# A heavy-chain and light-chain interface on a SnoaL-like domain

The target was a bacterial SnoaL-like domain-containing protein, a small fold of helices packed against a curved sheet. The binder was an antibody Fv, one heavy-chain and one light-chain variable domain, with residues numbered sequentially along each chain. Mutations were tried in rounds, each on the best design so far, called here the running best. Structures and outcomes alike were computed by a predictive model, and no experiment has tested them.

Target sequence: MDAAEIVTAYWKAARARDWAGFGELLADDVVYELPQTRERVRGREAYVRFNAEYPGDWDIEPIRITGDARHAASWMRFTVDGAEQTQVGFFELDDTGRIARIADFWPTPYEPPLGREHLVERY

Starting design: VH: QVQLVQSGAEVKKPGESVKVSCKASGYTLVFNRIHWVRQAPGQGLEWMGWISLNLGLTQYNEKFKGRVTITADKSTSTAYMELSSLRSEDTAVYYCARFVVLDDYWGQGTTVTVSS VL: DIQMTQSPSSLSASVGDRVTITCKASQNIYNALAWYQQKPGKAPKLLISSWDPLQSGVPSRFSGSGSGTDFTLTISSLQPEDFATYFCQQDYGGKYTFGQGTKVEIK

In silico complex, binder last:
């Protein structure tokens, strides 16, 4: 099973609130980082709790998950209380095939710079 | 490539117990739950519970809680389902299964007949 | 535990007909739902999962829709090999429930 399949199972478990199944995909010593806020969570139990305590009526859908034997990236559509967000994540497996490293990004939409309207179309 | 091989058919009397085995082989994922699902003659599917072979965690359908025990032997990759206090309505084919993200694997089924 | 109410329990249809099967969950399960097909004498087989948006290996006549509590399987043009029993299955919270099944029979 490659890393993309593991990360797909990871997001499926989160969406279903299957926290036992979510935890089974993680290394015992998993490290999760939010580089935008400079936050870190260490360890399977702490990271499962971090996700299980996320508030709101949220949902998550895959746009694209891709990877190789050890690494994967996810591009997800996240919604909470009707508001959409984009998730981009980077994952690394350990030698047992469990997720050991996660870098998680939540880009905020912004207005494009002026002066390039002739080069693009808005969507 | 994944195979699930179950123990043979059983004939039981009301009040007895039955224990069905399910041996998993082939490529196995780290996330490795074995589910038990039964189907009475002419009836639908009824999920009984699962065990995680790696961690020994279990979950049960509340209907069977107190009567069903699911266990595993990691060294042989074998799961077991034991159903106690059998009644005639427990007559069914009992399946073990693996549900992965985009696929499923089922054992061949074990017929358990409960009759006086 | 979450209850899955499937309807109808059976239906008769002709080759070429559009067939619709519904499942209702007793609570919001988001999109933690799959559809299974079972032919007589065989174990069930996964038909549709929300995690395969391309529906790989599934004939295009099969489609699943819905979220939350109300879900539908549609067969747009019934074929002879589609006469089977269909089950919905939820896995929200790591516990599983099947609907009672819908038997699709040839008219």
């Amino acid at each position: 099973m490659d890393a993309a399949e593991i990360v797909t199972a990871y997001w499926k478990a989160a969406r279903a609130r299957d926290w036992a199944g979510f935890g089974e995909l993680l290394a015992d010593d998993v490290v999760y980082e939010l580089p935008q806020t400079r936050e870190r969570v260490r360890g399977r139990e702490a990271y499962v709790r971090f996700n299980a305590e996320y508030p709101g009526d949220w949902d998550i859908e895959p746009i694209r998950i891709t990877g190789d034997a050890r690494h994967a990236a996810s591009w997800m559509r996240f919604t909470v209380d009707g508001a959409e967000q984009t998730q981009v994540g980077f994952f690394e497996l350990d030698d047992t095939g469990r997720i050991a490293r996660i870098a998680d990004f939540w880009p905020t939409p912004y207005e494009p710079p002026l002066g390039r309207e002739h080069l693009v179309e808005r969507y | 490539q994944v195979q699930l091989v179950q123990s043979g058919a059983e004939v039981k009397k009301p009040g007895e117990s039955v224990k069905v085995s399910c041996k998993a082989s082939g490529y196995t994922l780290v996330f490795n739950r074995i589910h038990w699902v039964r189907q009475a003659p002419g009836q639908g599917l009824e999920w009984m519970g699962w065990i995680s072979l790696n961690l020994g965690l279990t979950q049960y359908n509340e209907k069977f809680k107190g009567r069903v025990t699911i266990t595993a032997d990691k060294s042989t990759s074998t799961a077991y389902m034991e159903l106690s206090s059998l009644r005639s309505e427990d007559t069914a084919v009992y399946y073990c299964a693996r549900f992965v993200v985009l696929d499923d694997y089922w054992g061949q089924g074990t017929t358990v007949t409960v009759s006086s | 535990d979450i209850q899955m109410t499937q309807s109808p329990s059976s239906l008769s249809a002709s080759v070429g007909d559009r067939v619709t099967i519904t499942c209702k969950a007793s609570q919001n399960i988001y999109n933690a739902l799959a559809w299974y097909q079972q032919k007589p004498g065989k174990a069930p087989k996964l038909l549709i999962s929300s995690w395969d948006p391309l529906q790989s290996g599934v004939p295009s006549r099969f489609s699943g829709s819905g979220s939350g509590t109300d879900f539908t399987l549609t067969i747009s043009s019934l074929q002879p090999e589609d006469f089977a029993t269909y089950f919905c299955q939820q896995d929200y919270g790591g516990k599983y429930t099947f609907g009672q099944g819908t038997k699709v029979e040839i008219k």

## The target site and the starting contacts

The site was largely helical. Target Thr8, Ala9, Lys12, Arg15 and Ala16 lay on helix, as did Glu24 and Leu25, while Asp59 and Pro62 lay on strand and Arg17, Asp18 and Asp57 in loops. Basic and acidic side chains therefore sat close to small and greasy ones.

In the starting model, the heavy chain covered the acidic side: Arg33 formed salt bridges with target Asp18 and Glu24, Ser52 hydrogen-bonded to Glu24, and Val101 lay against Thr8, Ala9 and Lys12. The light chain covered the basic side. Its Trp51 spread over Thr8, Trp11, Lys12, Arg15 and Pro62, Asp91 paired with Lys12, and Tyr30 reached Arg17, Asp57 and Asp59.

## The acidic patch under the first two heavy-chain loops

The first round combined two mutations, heavy-chain Arg33 to Leu and light-chain Gly93 to Asp. In this model, the pair appeared to leave the binder far worse at binding the target, and the starting design remained the running best. Arg33 had bridged target Asp18 and Glu24, and Gly93 had shared a backbone-to-backbone hydrogen bond with Ala16. The new complex was not placed with confidence, so its contacts cannot be read. Leucine has no charge to offer two acids, which may have contributed, but the two mutations were not separated.

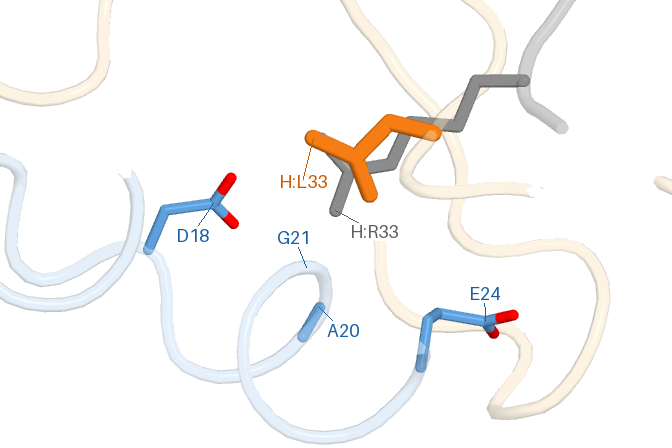
Heavy-chain Arg33 to Leu near target Asp18, Ala20, Gly21 and Glu24, with the old side chain gray, the new one orange and the target's residues blue. The close-ups each come from a single predicted structure, whose polar contacts are dashed; the text follows the consensus of the predictions, so the two can differ.

In the next round it was through heavy-chain Ser52 to Arg alone that the binder was modified, and its predicted affinity for the target fell sharply. The running best was unchanged. Ser52, in the second heavy-chain loop, had hydrogen-bonded to target Glu24. An arginine might be expected to suit an acid, yet the model found no dependable placement for the complex, and the contacts offer no explanation.

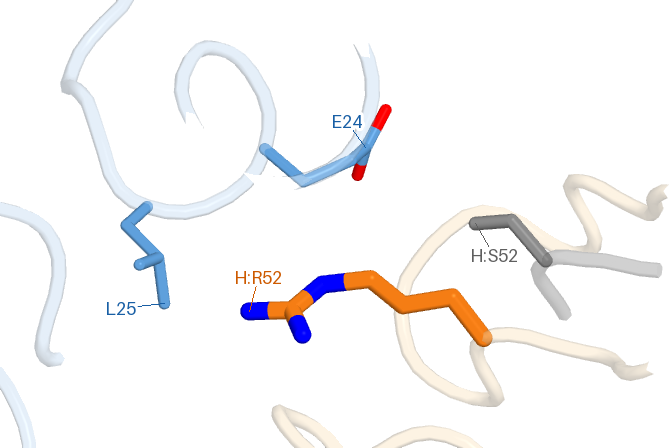
Heavy-chain Ser52 to Arg near target Glu24 and Leu25.

## The helix around target Arg15 and Ala16

Heavy-chain Leu102 to Phe and light-chain Ala32 to Asn came together. Applied to the running best, the pair was predicted to favor binding, and both mutations were carried forward. Leu102 had made no lasting contact, whereas Phe102 lay against target Thr8. Ala32 had only touched Ala16, whereas Asn32 hydrogen-bonded to Arg15, both to its side chain and to its backbone, and packed on Arg15 and Ala16. Light-chain Asn31 lost its packing on Arg15. The added aromatic surface and polar group plausibly helped, in shares that remain unknown.

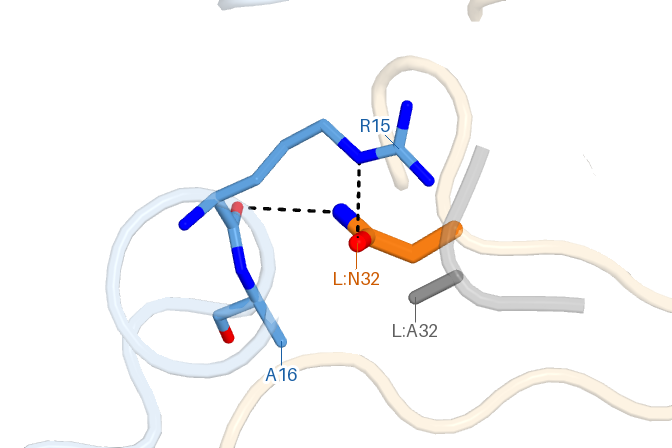
Light-chain Ala32 to Asn near target Arg15 and Ala16.

The following round changed light-chain Gly94 to Arg. Against the running best, this mutation likely lost on binding by a wide margin, according to the model, and it was not kept. Gly94, in the third light-chain loop, had only grazed target Ala16 and Asp18. No trustworthy pose emerged with Arg94. A long side chain where there had been none may simply have been too bulky, despite the acid nearby.

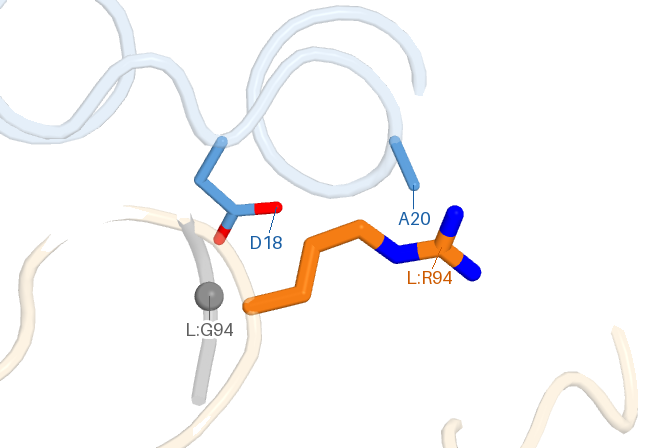
Light-chain Gly94 to Arg near target Asp18 and Ala20.

Two neighbors in the same loop then changed together, light-chain Tyr92 to His and Gly93 to Pro. Scoring the pair suggested much poorer predicted binding to the target, and the running best stood. Tyr92 had packed on target Ala16 and Arg17, and Gly93 had kept its backbone pairing with Ala16. The new arrangement was too uncertain to interpret. Proline stiffens a backbone, which may have disturbed that pairing, though histidine's part cannot be excluded.

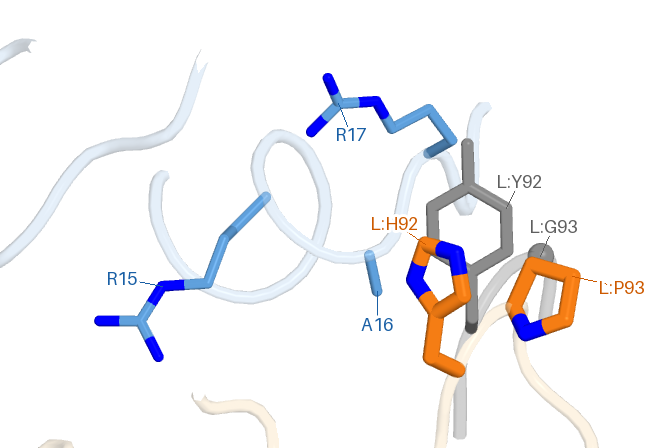
Light-chain Tyr92 to His and Gly93 to Pro near target Arg15, Ala16 and Arg17.

The next round joined heavy-chain Val100 to Ser with light-chain Tyr92 to Leu. In this model, the pair appeared to leave the binder better at binding the target, and both mutations entered the running best. Position 100 made no lasting contact before or after. Leu92 kept the packing on target Ala16 but gave up Arg17. Elsewhere, light-chain Asn31 regained its packing on Arg15, while heavy-chain Phe31 lost Leu25. Such mixed contacts do not account for the gain or assign it to either mutation.

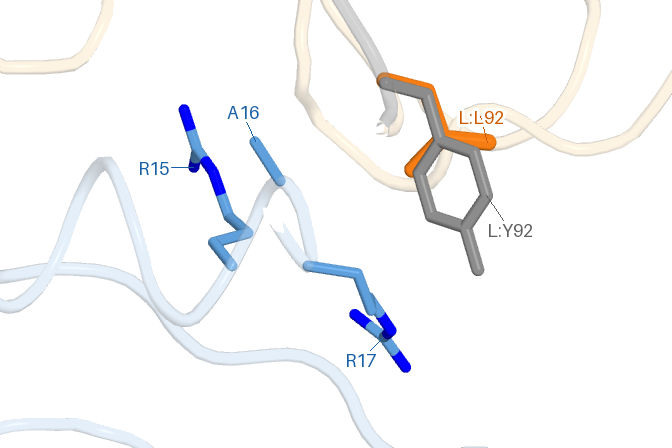
Light-chain Tyr92 to Leu near target Arg15, Ala16 and Arg17.

## Between target Asp18 and the light-chain loops

It was through heavy-chain Arg33 to Tyr and light-chain Gly93 to Leu that the binder was next modified, and its predicted affinity for the target dropped steeply. Neither was retained. In the running best, Arg33 bridged target Asp18. Tyr33 instead packed on Gly21 and hydrogen-bonded to its backbone. Leu93 preserved the backbone bond to Ala16 and added packing on Arg17, and heavy-chain Phe31 gained contacts with Met1, Ile6 and Leu25. Losing the charge pair with Asp18 is a reasonable suspect, but again position 93 had changed too.

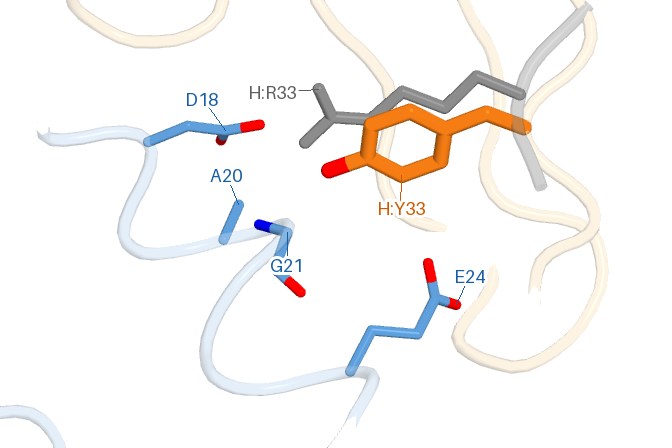
Heavy-chain Arg33 to Tyr near target Asp18, Ala20, Gly21 and Glu24.

Light-chain Asn31 to Tyr was then paired with light-chain Pro53 to Tyr. Applied to the running best, the two were predicted to disfavor binding, and the design stayed as it was. Asn31 had hydrogen-bonded to target Arg15 through its backbone and to Asp59 through its side chain. Tyr31 packed on both residues but made neither bond. Pro53 had merely brushed Pro62 and Ile63, and Tyr53 held nothing steadily. Heavy-chain Val101 also lost Thr8 and Ala9. The missing hydrogen bonds may explain part of the decline.

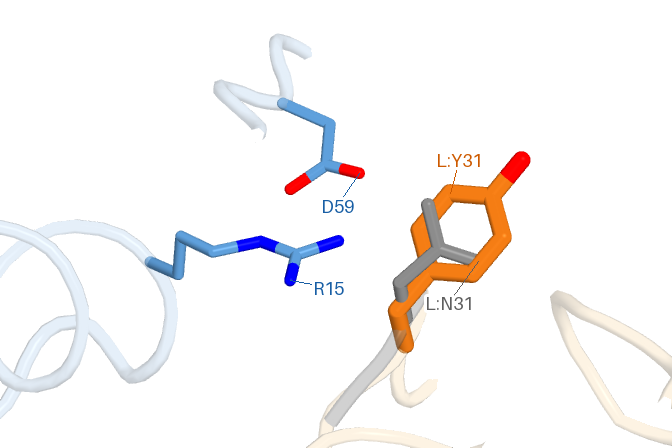
Light-chain Asn31 to Tyr near target Arg15 and Asp59.

Heavy-chain Leu55 to Phe came alone. Against the running best, it likely tied on binding, by the model's estimate, and Leu55 was kept. Both side chains packed on target Glu24, so the extra aromatic surface seems to have found nothing new to cover.

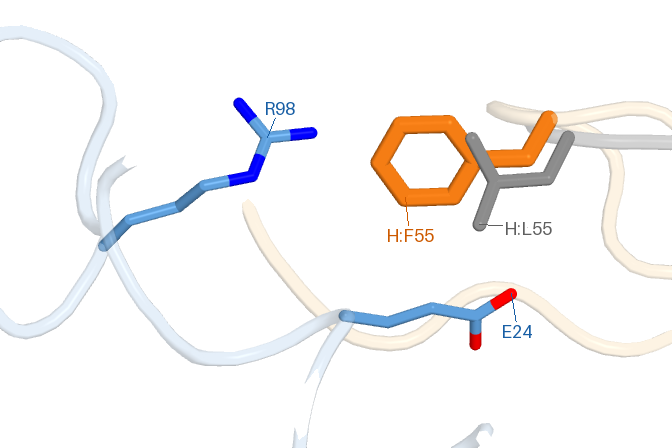
Heavy-chain Leu55 to Phe near target Glu24 and Arg98.

Two light-chain mutations followed, Trp51 to Leu and Gly94 to Tyr. Scoring them suggested far poorer predicted binding to the target, and neither was adopted. Trp51 had covered target Thr8, Trp11, Lys12, Arg15 and Pro62, but Leu51 reached only Lys12 and Arg15. Tyr94 gained packing on Asp18 and Ala20 and a hydrogen bond to the backbone of Trp19. Those additions did not compensate. The lost tryptophan surface probably mattered, although a side chain at position 94 may also have done harm.

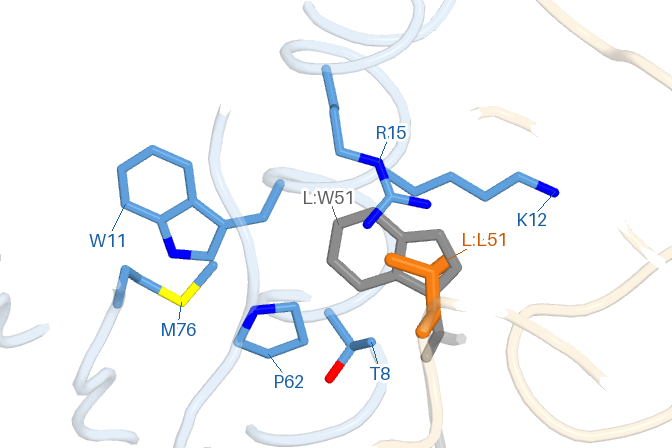
Light-chain Trp51 to Leu near target Thr8, Trp11, Lys12, Arg15, Pro62 and Met76.

## Charge at target Arg17 and Glu24

In this model, light-chain Tyr30 to Arg appeared to leave the binder worse at binding the target, and Tyr30 remained. Tyr30 had packed on target Arg17, Asp57 and Asp59 and hydrogen-bonded to Asp57. Arg30 formed a salt bridge with Asp57 and a hydrogen bond to the backbone of Trp58, but it also set a positive charge close to Arg17. That repulsion may have outweighed the new bridge.

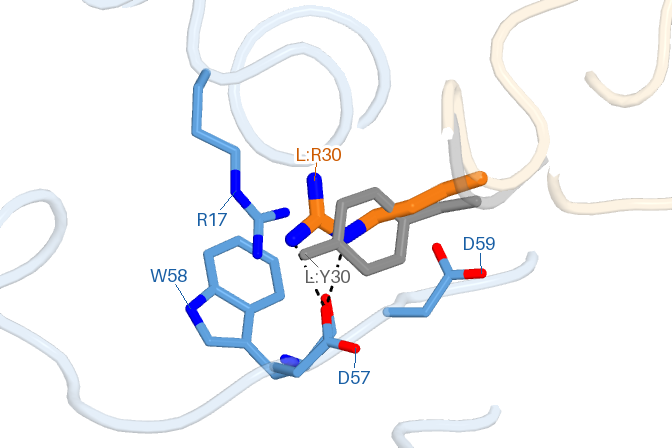
Light-chain Tyr30 to Arg near target Arg17, Asp57, Trp58 and Asp59.

It was through heavy-chain Ser52 to Arg, now tried on the improved background, that the binder was modified next, and its predicted affinity for the target again fell heavily. Ser52 was retained. This time the contacts were visible: Arg52 replaced the hydrogen bond to target Glu24 with a salt bridge and packing, while heavy-chain Val101 lost Ala9. These contacts do not explain so large a drop, but they show that a modelled salt bridge is no guarantee of a better design.

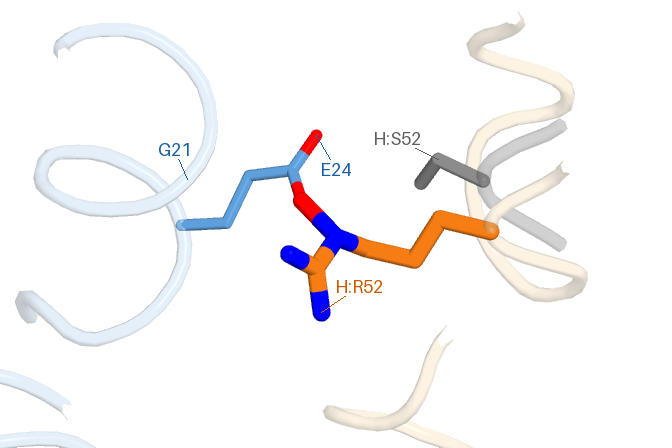
Heavy-chain Ser52 to Arg near target Gly21 and Glu24.

## The edges of the heavy-chain contact

Heavy-chain Phe31 to Leu was tried by itself. Applied to the running best, it was predicted to favor binding, and it was carried forward. Neither Phe31 nor Leu31 held a steady contact with the target. The difference lay nearby, where heavy-chain Leu29 now packed on target Ile6, Leu25 and Arg98. The smaller side chain may have let its neighbor settle there.

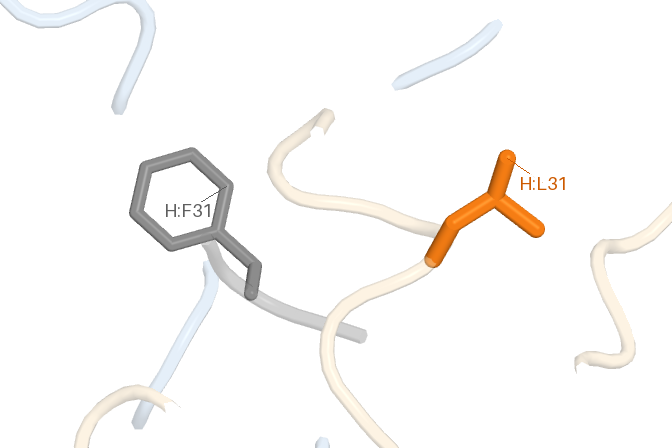
Heavy-chain Phe31 to Leu, with the old binder laid onto the new pose and no target residue close enough to be drawn.

Heavy-chain Phe102 to Ile and light-chain Asn32 to Leu came together. Against the running best, the pair likely lost on binding, in the model's view, and was set aside. Phe102 had packed on target Glu5 and Thr8, but Ile102 held neither. Leu32 still packed on Arg15 and Ala16, and added Lys12, but gave up the hydrogen bonds to Arg15 and to the backbone of Ala16. Less aromatic surface and fewer polar contacts both fit the decline.

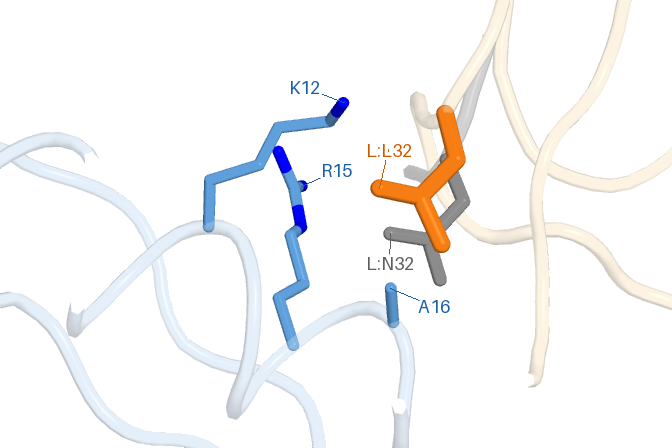
Light-chain Asn32 to Leu near target Lys12, Arg15 and Ala16.

The overall best was therefore the design carrying heavy-chain Phe31 to Leu, Val100 to Ser and Leu102 to Phe, with light-chain Ala32 to Asn and Tyr92 to Leu. It was predicted to bind far better than the starting design, with a confidently modelled interface.

Final design: VH: QVQLVQSGAEVKKPGESVKVSCKASGYTLVLNRIHWVRQAPGQGLEWMGWISLNLGLTQYNEKFKGRVTITADKSTSTAYMELSSLRSEDTAVYYCARFSVFDDYWGQGTTVTVSS VL: DIQMTQSPSSLSASVGDRVTITCKASQNIYNNLAWYQQKPGKAPKLLISSWDPLQSGVPSRFSGSGSGTDFTLTISSLQPEDFATYFCQQDLGGKYTFGQGTKVEIK

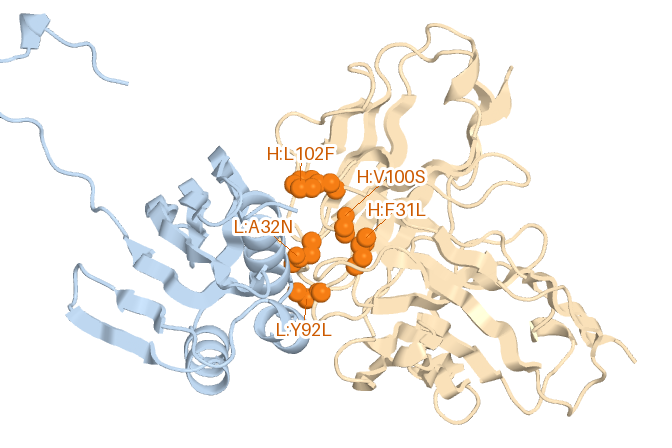
The whole final complex, with the target pale blue, the binder pale orange and the side chains that differ from the start shown as orange spheres.

## What this target wants from a binder

The predictions favor a heavy chain that meets the acidic patch with restraint. Small, polar Ser52 beside target Glu24 was clearly preferred to arginine, which failed alone on two backgrounds. Arg33 facing Asp18 seems worth keeping, though both of its replacements came with changes at light-chain position 93. Position 55 accepted leucine or phenylalanine equally. Leucine at 31 was favored on its own, and phenylalanine at 102 looked better than leucine or isoleucine, but only in paired tests.

On the light chain, Tyr30 was preferred to an arginine that would crowd target Arg17. Asn31 and Asn32 suit the polar surroundings of Arg15, and broad, aromatic Trp51 suits the mixed surface around Lys12, although the evidence for all three comes from pairs. Leu92 was favored only alongside a heavy-chain change. Gly94 is best left bare: arginine there failed alone, and tyrosine failed in company. Gly93 also looks best unchanged, with the same doubt about its partners. Asp91 facing Lys12 and heavy-chain Val101 were never varied, so their importance rests on contacts alone.

Above all, the predictions favor broad, well-fitted contact and well-placed polar groups over added charge or bulk.